The target is a DUF6265 domain-containing protein from Alteromonadales.

Target sequence: MGGSMMGAFKLVVEDQVQFYEIETISQVNDTLMFRLKHFNKDLTGWEEKDKTVDFKLVKVTDNKVYFNGLTLERINDNEINIYVAIEQEGNTTEEKFNYKRVE

Starting antibody Fv, with the heavy and light chains each numbered sequentially: VH: QVQLVQSGAEVKKPGSSVKVSCKASGGTSDYYTISWVRQAPGQGLEYLGEVIVIAGIANYNKKFKGRVTITADKSTSTAYMELSSLRSEDTAVYYCARADFPDPHFVRYGDYWGQGTMVTVSS VL: DVVMTQSPLSLPVTLGQPASISCRSSQSLLTRNGNTYLNWFQQRPGQSPRRLIYKVSYRSSGVPDRFSGSGSGTDFTLKISRVEAEDVGVYYCMQESTFRLTFGQGTKLEIK

Backbone model:
């Protein structure tokens, strides 16, 4: 839809929104880029206007898209998982986030 | 290497306030929290709250009933903790601690501590 | 808030012998993403705390392999396979599975 995908995440603590995260996946220079920005609940941005957090495509399989630092896994037409690799103190761990399609 | 340097020791009277600073240096990520933890003499660790430095978003332990204010200046990588209406039981060493969080999403990792700031409340 | 309860609160140990510290949480620390954010901290006399173990069983950098963590749900254990003189201090469990961090009361390890 429009040559890109978008997603959103919000952190809620004790029924209060803390911040939003907006993500896109789009084609850039013959590859895919996963990009994001963060916003306070009043939409004040965390990043400078021209800055994003970027993850470059590594490879694609039938049900997974691998970026440098995160992986998308298609569960079905309405559901994906995002796996974030965390390197901490010589260990690599993984965090999973489940996303569902919203109309 | 990340270092956290706190402001110096303070002696305060009951009813006054104290503001402790915590300057972070040497980190490569802009995405981190500064948490505040205190330790009364001979006692355990007690969480006061934290701030997401890049955002200025703070969250607090309810126990302090609005007596604590945690702020950040992202341009100087400095967090501040202000405790008001001081009581003798607020005498403690106050530590700041830094944790980074991944992009995307907020899950904290890493652990860097300041040297501690002794705050003494006496009449 | 999640209450973290440690036992014992005082742990005299002979040099070279094993030590074990228990931590229990008032609710499960297993999160929706399948991780459990249970930490162990060490505070040596006169020093700031330092993290020994994160996510139940991962050792922080520079922590000797004689330290190990285990557990799930609400019950967690820190073990020291062979206590050394430098291990004297207070040990805290801490959870960050909820946004508001909470600590156990601490366990003071002493050489007897």
């Amino acid at each position: 839809m429009g040559g890109s995908m978008m997603g959103a995440f919000k952190l809620v603590v004790e029924d209060q929104v803390q911040f939003y995260e907006i993500e896109t996946i789009s084609q850039v220079n013959d590859t895919l880029m996963f990009r994001l920005k963060h916003f306070n609940k009043d939409l004040t941005g965390w990043e400078e206007k021209d800055k994003t957090v970027d993850f470059k495509l590594v490879k694609v399989t039938d049900n997974k898209v691998y970026f440098n630092g995160l992986t998308l896994e298609r569960i079905n037409d309405n559901e994906i998982n995002i796996y974030v690799a965390i390197e901490q103190e010589g260990n690599t761990t993984e965090e999973k986030f489940n996303y569902k399609r919203v109309e | 290497q990340v270092q956290l340097v706190q402001s110096g020791a303070e002696v305060k009277k009951p009813g006054s306030s104290v503001k402790v600073s915590c300057k972070a240096s040497g980190g490569t990520s802009d995405y981190y929290t500064i948490s505040w933890v205190r330790q009364a003499p001979g006692q355990g660790l007690e969480y006061l709250g934290e701030v997401i430095v890049i955002a200025g978003i703070a969250n607090y332990n309810k126990k302090f009933k609005g007596r604590v204010t945690i702020t950040a200046d992202k341009s100087t990588s400095t967090a501040y903790m202000e405790l008001s209406s001081l009581r003798s039981e607020d005498t403690a060493v106050y530590y700041c601690a830094r944790a980074d969080f991944p992009d995307p999403h907020f899950v904290r990792y890493g652990d860097y501590w300041g040297q501690g700031t002794m705050v003494t409340v006496s009449s | 808030d999640v209450v973290m309860t440690q036992s014992p609160l005082s742990l005299p140990v002979t040099l070279g012998q094993p030590a074990s510290i228990s931590c229990r949480s008032s609710q499960s620390l297993l999160t929706r993403n399948g991780n459990t954010y249970l930490n162990w901290f060490q505070q040596r006399p006169g020093q700031s705390p330092r993290r020994l173990i994160y996510k139940v069983s991962y050792r922080s950098s520079g922590v000797p392999d004689r330290f190990s963590g285990s557990g799930s749900g609400t019950d967690f254990t820190l073990k020291i396979s062979r206590v050394e003189a430098e291990d004297v201090g207070v040990y805290y469990c801490m959870q960050e599975s909820t946004f508001r961090l909470t600590f156990g009361q601490g366990t003071k390890l002493e050489i007897k």

All structures and binding effects described here are predictions, and none has been measured.

The first mutant is heavy P104F, in CDR-H3, where the proline rests against L36, F55, L70 and V84 on the target's strands. It ranks higher than the starting design and becomes the working design. The phenylalanine gives up target F55 but keeps the other neighbours and reaches E23, F34, I82, F97 and Y99. The likely reason for the gain is that its ring fills a mostly hydrophobic pocket that proline only partly occupies.

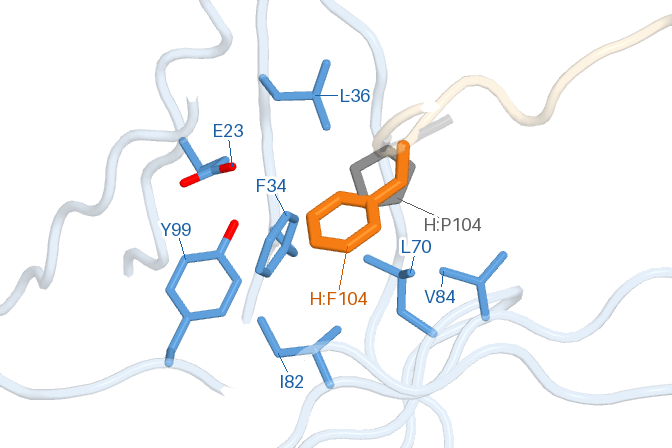
Heavy P104F, with the old side chain in gray, the new one in orange, and target E23, F34, L36, L70, I82, V84 and Y99 in blue. Throughout, dashed lines are the polar contacts of just the one model drawn; the text counts only contacts that most of the models share.

Heavy F104Y + heavy G110D adds a hydroxyl to that ring and replaces a CDR-H3 glycine that only grazes target Q88. The pair ranks far lower than the working design and is dropped. The tyrosine hydrogen-bonds to target Y99 and meets E21, but loses E23 and F97, while the aspartate lies close to target E89. Burying a polar group among nonpolar side chains could be costly, as could bringing like charges together, and this mutant cannot separate the effects.

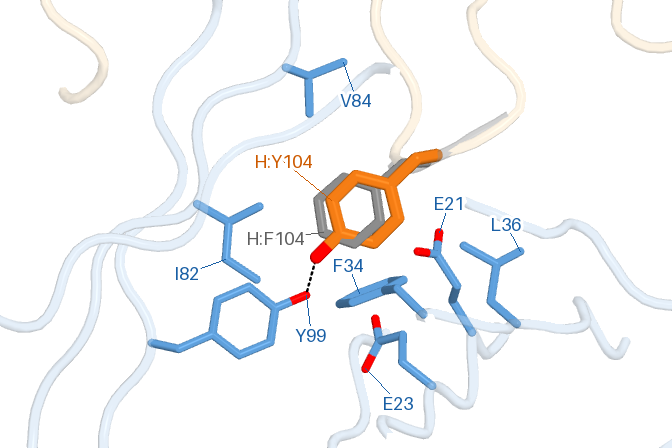
Heavy F104Y among target E21, E23, F34, L36, I82, V84 and Y99.

Heavy D103P changes a CDR-H3 aspartate that lies against target V53 and F55, with its backbone hydrogen-bonded to H38. This mutant ranks higher, so the proline joins heavy F104 in the working design. The backbone bond and the contact with target V53 survive, the contact with F55 does not, and neighbouring heavy P102 now touches target I86. Proline probably helps by removing a charge from a nonpolar surface, and it may also stiffen the loop in a suitable shape.

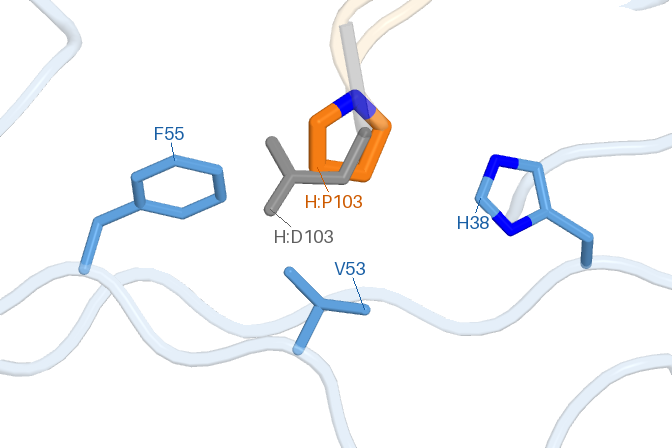
Heavy D103P beside target H38, V53 and F55.

In CDR-L2, light S60R replaces a serine that hydrogen-bonds to target E89. The ranking is essentially unchanged, and the serine stays. Arginine forms a salt bridge with the same glutamate, but the hydrogen bonds from light Y54 to target Q88 and from light S61 to target E89 disappear. An ion pair on a target loop may do no more than repay these nearby losses.

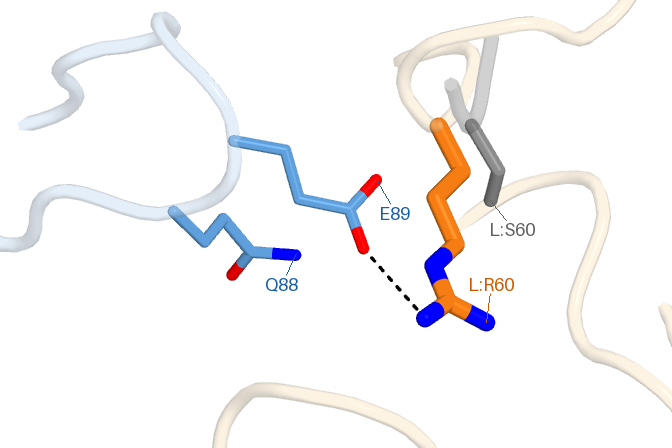
Light S60R with target Q88 and E89.

Heavy F101I + light F99D exchanges two aromatic residues, the first in CDR-H3 against target W46 and the second in CDR-L3 against target L11 and V13. The mutant ranks lower, and both phenylalanines are retained. The isoleucine finds no lasting contact with the target, and the aspartate touches only V13. Lost nonpolar contact is a plausible cause at either site, as is the new charge beside a valine, but neither mutation can be singled out.

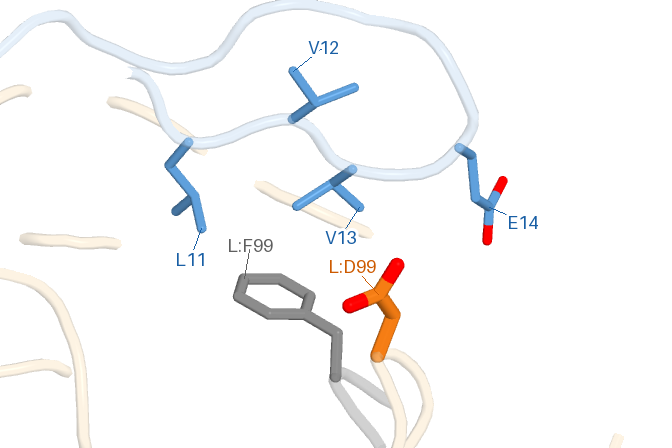
Light F99D next to target L11, V12, V13 and E14.

Heavy V107I + light T98P alters a CDR-H3 valine that touches target E95 and F97, along with a CDR-L3 threonine that has no stable partner on the target. The combination ranks higher, and both mutations enter the working design. The isoleucine keeps the valine's contacts and extends to target I86. The proline settles against target L11, while adjacent light F99 leaves L11 and V13 for Q18. Each new side chain covers a hydrophobic residue on a target strand, so either or both may account for the gain.

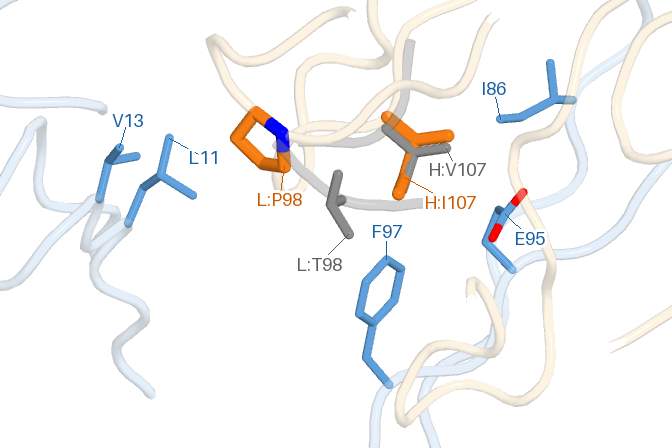
Heavy V107I + light T98P with target L11, V13, I86, E95 and F97.

Heavy I54R + heavy P102N puts polar residues in place of a CDR-H2 isoleucine on target W46 and a CDR-H3 proline on target V84 and I86. It ranks about level with the working design and is not adopted. The arginine stays against W46 and hydrogen-bonds to its backbone. The asparagine holds only I86, but heavy I107 takes up the contact with target V84. The contacts seem to be redistributed with little net effect.

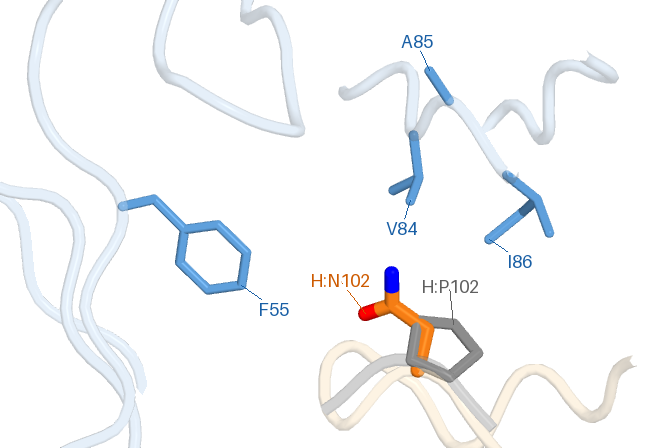
Heavy P102N near target F55, V84, A85 and I86.

Heavy A55G removes a CDR-H2 methyl group that touches target W46, at a position whose backbone hydrogen-bonds to target N40. The ranking hardly moves, and alanine is kept. Glycine preserves the backbone bond and loses the tryptophan contact, which heavy I57 now makes instead. That compensation may be why the methyl group is dispensable.

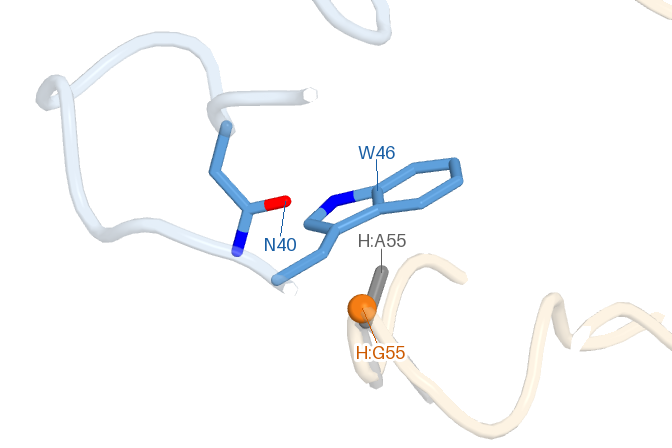
Heavy A55G with target N40 and W46.

Heavy P102N is next made alone, again replacing the proline that lies on target V84 and I86. It ranks about the same as the working design, which keeps its proline. As in the double mutant, asparagine retains target I86, heavy I107 reaches target V84, and heavy F106 meets target F19. The surrounding loop appears able to make up for what this position gives away.

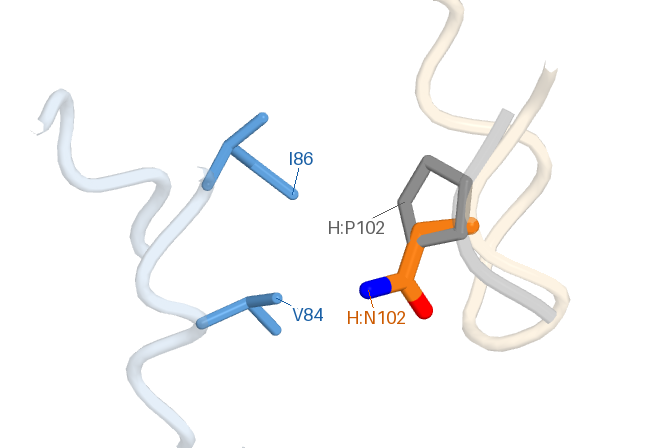
Heavy P102N against target V84 and I86.

Light N35A takes away a CDR-L1 amide that hydrogen-bonds to target E95. No clear change in rank follows, and the mutation is left out. Alanine only brushes the glutamate, and light N33 loses its own bond to it as well. These bonds probably add little on balance, perhaps because light Y37 and K55 also engage target E95.

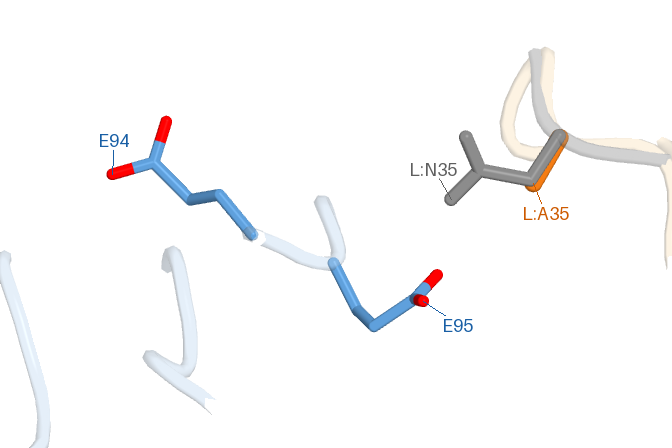
Light N35A beside target E94 and E95.

Heavy I54R, now on its own, replaces the isoleucine that leans on target W46. This mutant also ranks level, so isoleucine remains. The arginine again touches the tryptophan and bonds to its backbone. Its long aliphatic stem can plausibly stand in for isoleucine, while the added hydrogen bond may be worth little more than the bonds to water that it replaces.

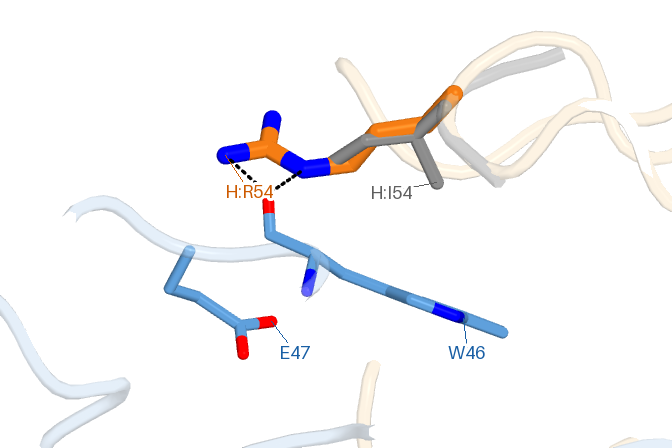
Heavy I54R with target W46 and E47.

Light N35D + light Y54F changes the asparagine bonded to target E95 and a framework tyrosine that lies on target Q88, hydrogen-bonding to its backbone and to N91. The result is a near tie with the working design, and neither mutation is carried forward. The aspartate places a negative charge near target E95, and light N33 switches its bond to the backbone of target K96. The phenylalanine touches Q88 and N91 without hydrogen bonds. These contacts would suggest a penalty and do not explain its absence.

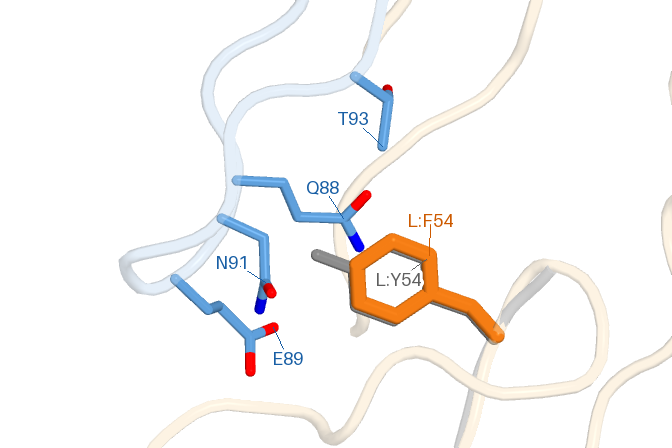
Light Y54F near target Q88, E89, N91 and T93.

Light N33R lengthens another CDR-L1 residue that hydrogen-bonds to target E95. The mutant ranks neither clearly higher nor lower and is set aside. Arginine makes a salt bridge with target E95, bonds to the backbone of K96 and touches F97. The cost of desolvating and ordering a flexible, charged side chain may cancel the value of these additions.

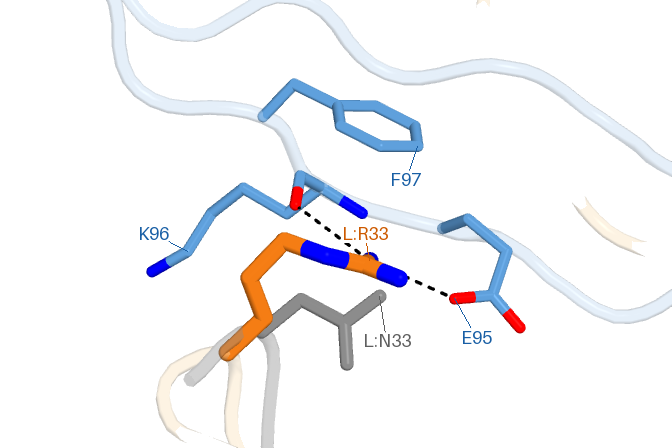
Light N33R alongside target E95, K96 and F97.

Light Y58N shrinks a CDR-L2 tyrosine that covers target N91 and T93. Its rank is much the same, and the tyrosine stays in the working design. The asparagine makes only glancing contact with T93. The ring's contact with these small polar residues presumably contributes little to predicted binding.

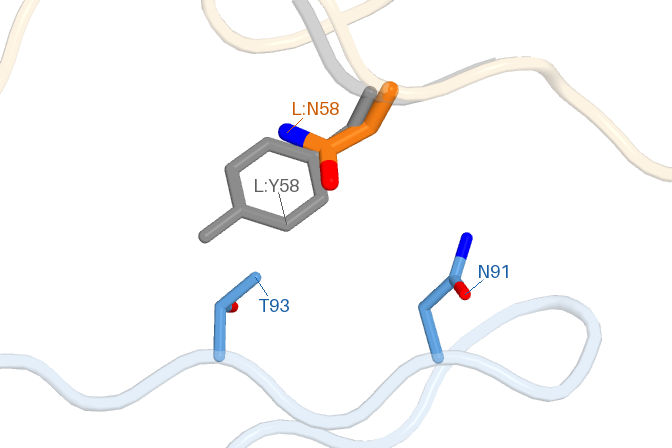
Light Y58N with target N91 and T93.

Light Y54N removes both the ring and the hydroxyl with which the framework tyrosine engages target Q88 and N91. Again the ranking holds steady, and the working design is unchanged. Asparagine has no persistent contact with the target, and light Y58 also lets go of target N91 and T93. Together with the phenylalanine variant, this suggests that the position bears little of the load despite its hydrogen bonds.

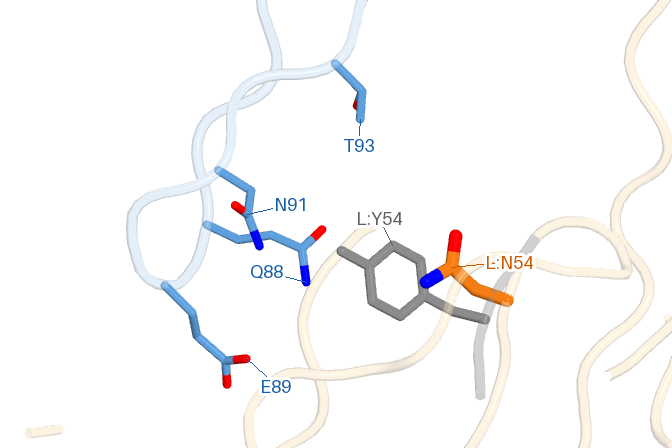
Light Y54N near target Q88, E89, N91 and T93.

Light Y37W + light S61Y enlarges a CDR-L1 tyrosine that touches and hydrogen-bonds to target E95, and a CDR-L2 serine that rests on target E89 and bonds to it through the backbone. The pair ranks on a par with the working design and is not kept. Tryptophan remains against E95 without the hydrogen bond, and the bond from light N33 is lost too. The new tyrosine reproduces the serine's contacts, probably because a backbone bond asks little of the side chain.

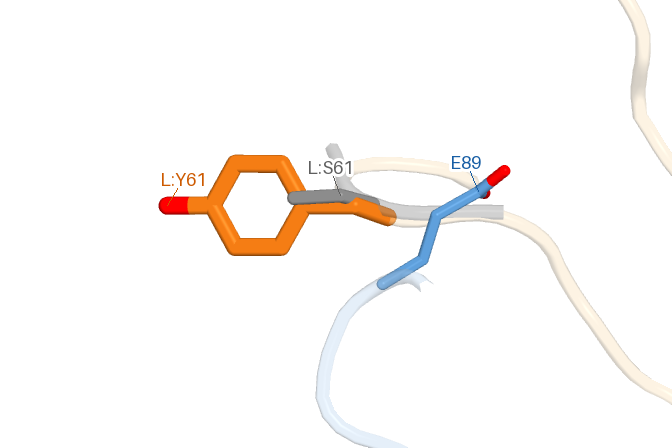
Light S61Y beside target E89.

Heavy P103L revisits the CDR-H3 proline that touches target V53 and bonds through its backbone to target H38. Leucine ranks lower, so proline is retained. Both direct contacts persist, but neighbouring heavy P102 comes away from target V84 and I86. Since proline outranks both aspartate and leucine, hydrophobicity alone is an unlikely explanation. Its constraint on the shape of the loop fits the results better.

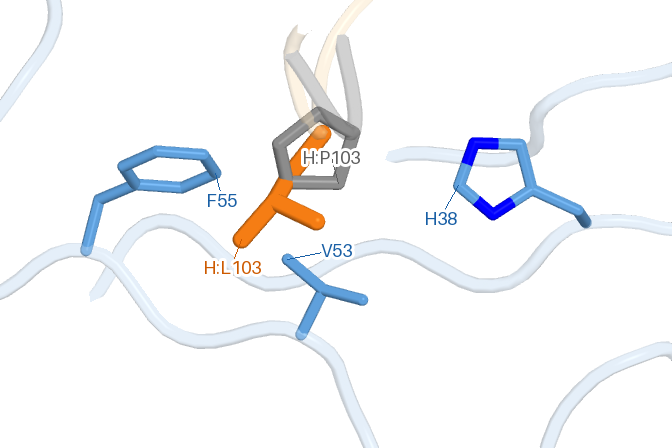
Heavy P103L with target H38, V53 and F55.

Heavy I52W introduces a large ring in CDR-H2, where isoleucine contacts target F19 and W46. This mutant ranks far lower and is discarded. Tryptophan touches the same residues, yet heavy I57 loses target F19, heavy N59 loses its hydrogen bond to target Q18, and heavy P102 loses target I86. The indole is probably too bulky for the space and displaces its neighbours without finding new partners.

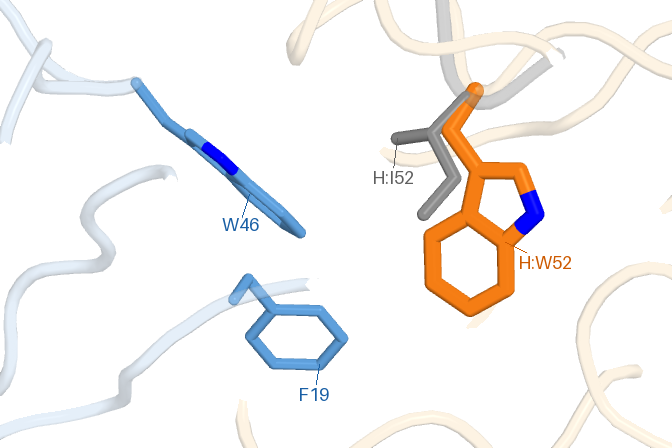
Heavy I52W against target F19 and W46.

The best design overall is heavy D103P + heavy P104F + heavy V107I + light T98P. It ranks far higher than the starting design, and its interface is predicted with confidence.

Final sequence: VH: QVQLVQSGAEVKKPGSSVKVSCKASGGTSDYYTISWVRQAPGQGLEYLGEVIVIAGIANYNKKFKGRVTITADKSTSTAYMELSSLRSEDTAVYYCARADFPPFHFIRYGDYWGQGTMVTVSS VL: DVVMTQSPLSLPVTLGQPASISCRSSQSLLTRNGNTYLNWFQQRPGQSPRRLIYKVSYRSSGVPDRFSGSGSGTDFTLKISRVEAEDVGVYYCMQESPFRLTFGQGTKLEIK

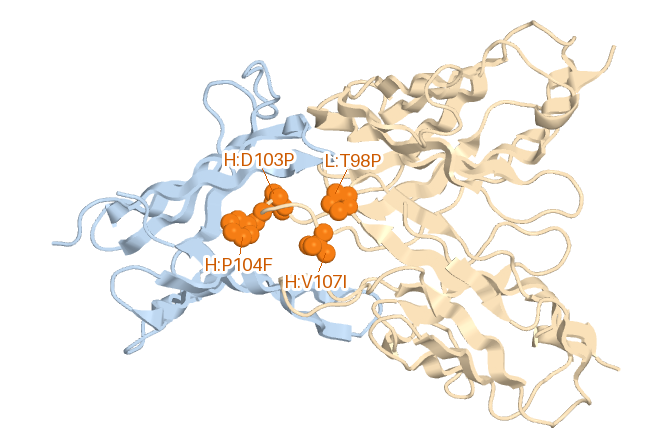
The whole final complex, with the target in pale blue, the binder in pale orange and the side chains that differ from the start as orange spheres.

The predictions favor a binder that fits CDR-H3 closely to the hydrophobic face of the target's strands. Heavy 104 does best with phenylalanine, in the pocket lined by target F34, L36, L70, I82, V84, F97 and Y99. Heavy 103 does best with proline, probably for its rigidity. Isoleucine at heavy 107 and proline at light 98, reaching target I86 and L11 respectively, are favored as a pair. Near target F19 and W46, heavy 52 suits a nonpolar side chain of moderate size, and the phenylalanines at heavy 101 and light 99 are safest kept, although they are only tested together.

The light-chain contacts along target Q88 to E95 are more forgiving: adding salt bridges or removing hydrogen bonds there leaves predicted binding about the same. Heavy 54, 55 and 102 likewise tolerate the substitutions tried. The predictions argue against tryptophan at heavy 52 and against aspartate or leucine at heavy 103. They also disfavor a hydroxyl on the ring at heavy 104 combined with an acid at heavy 110, beside target E89.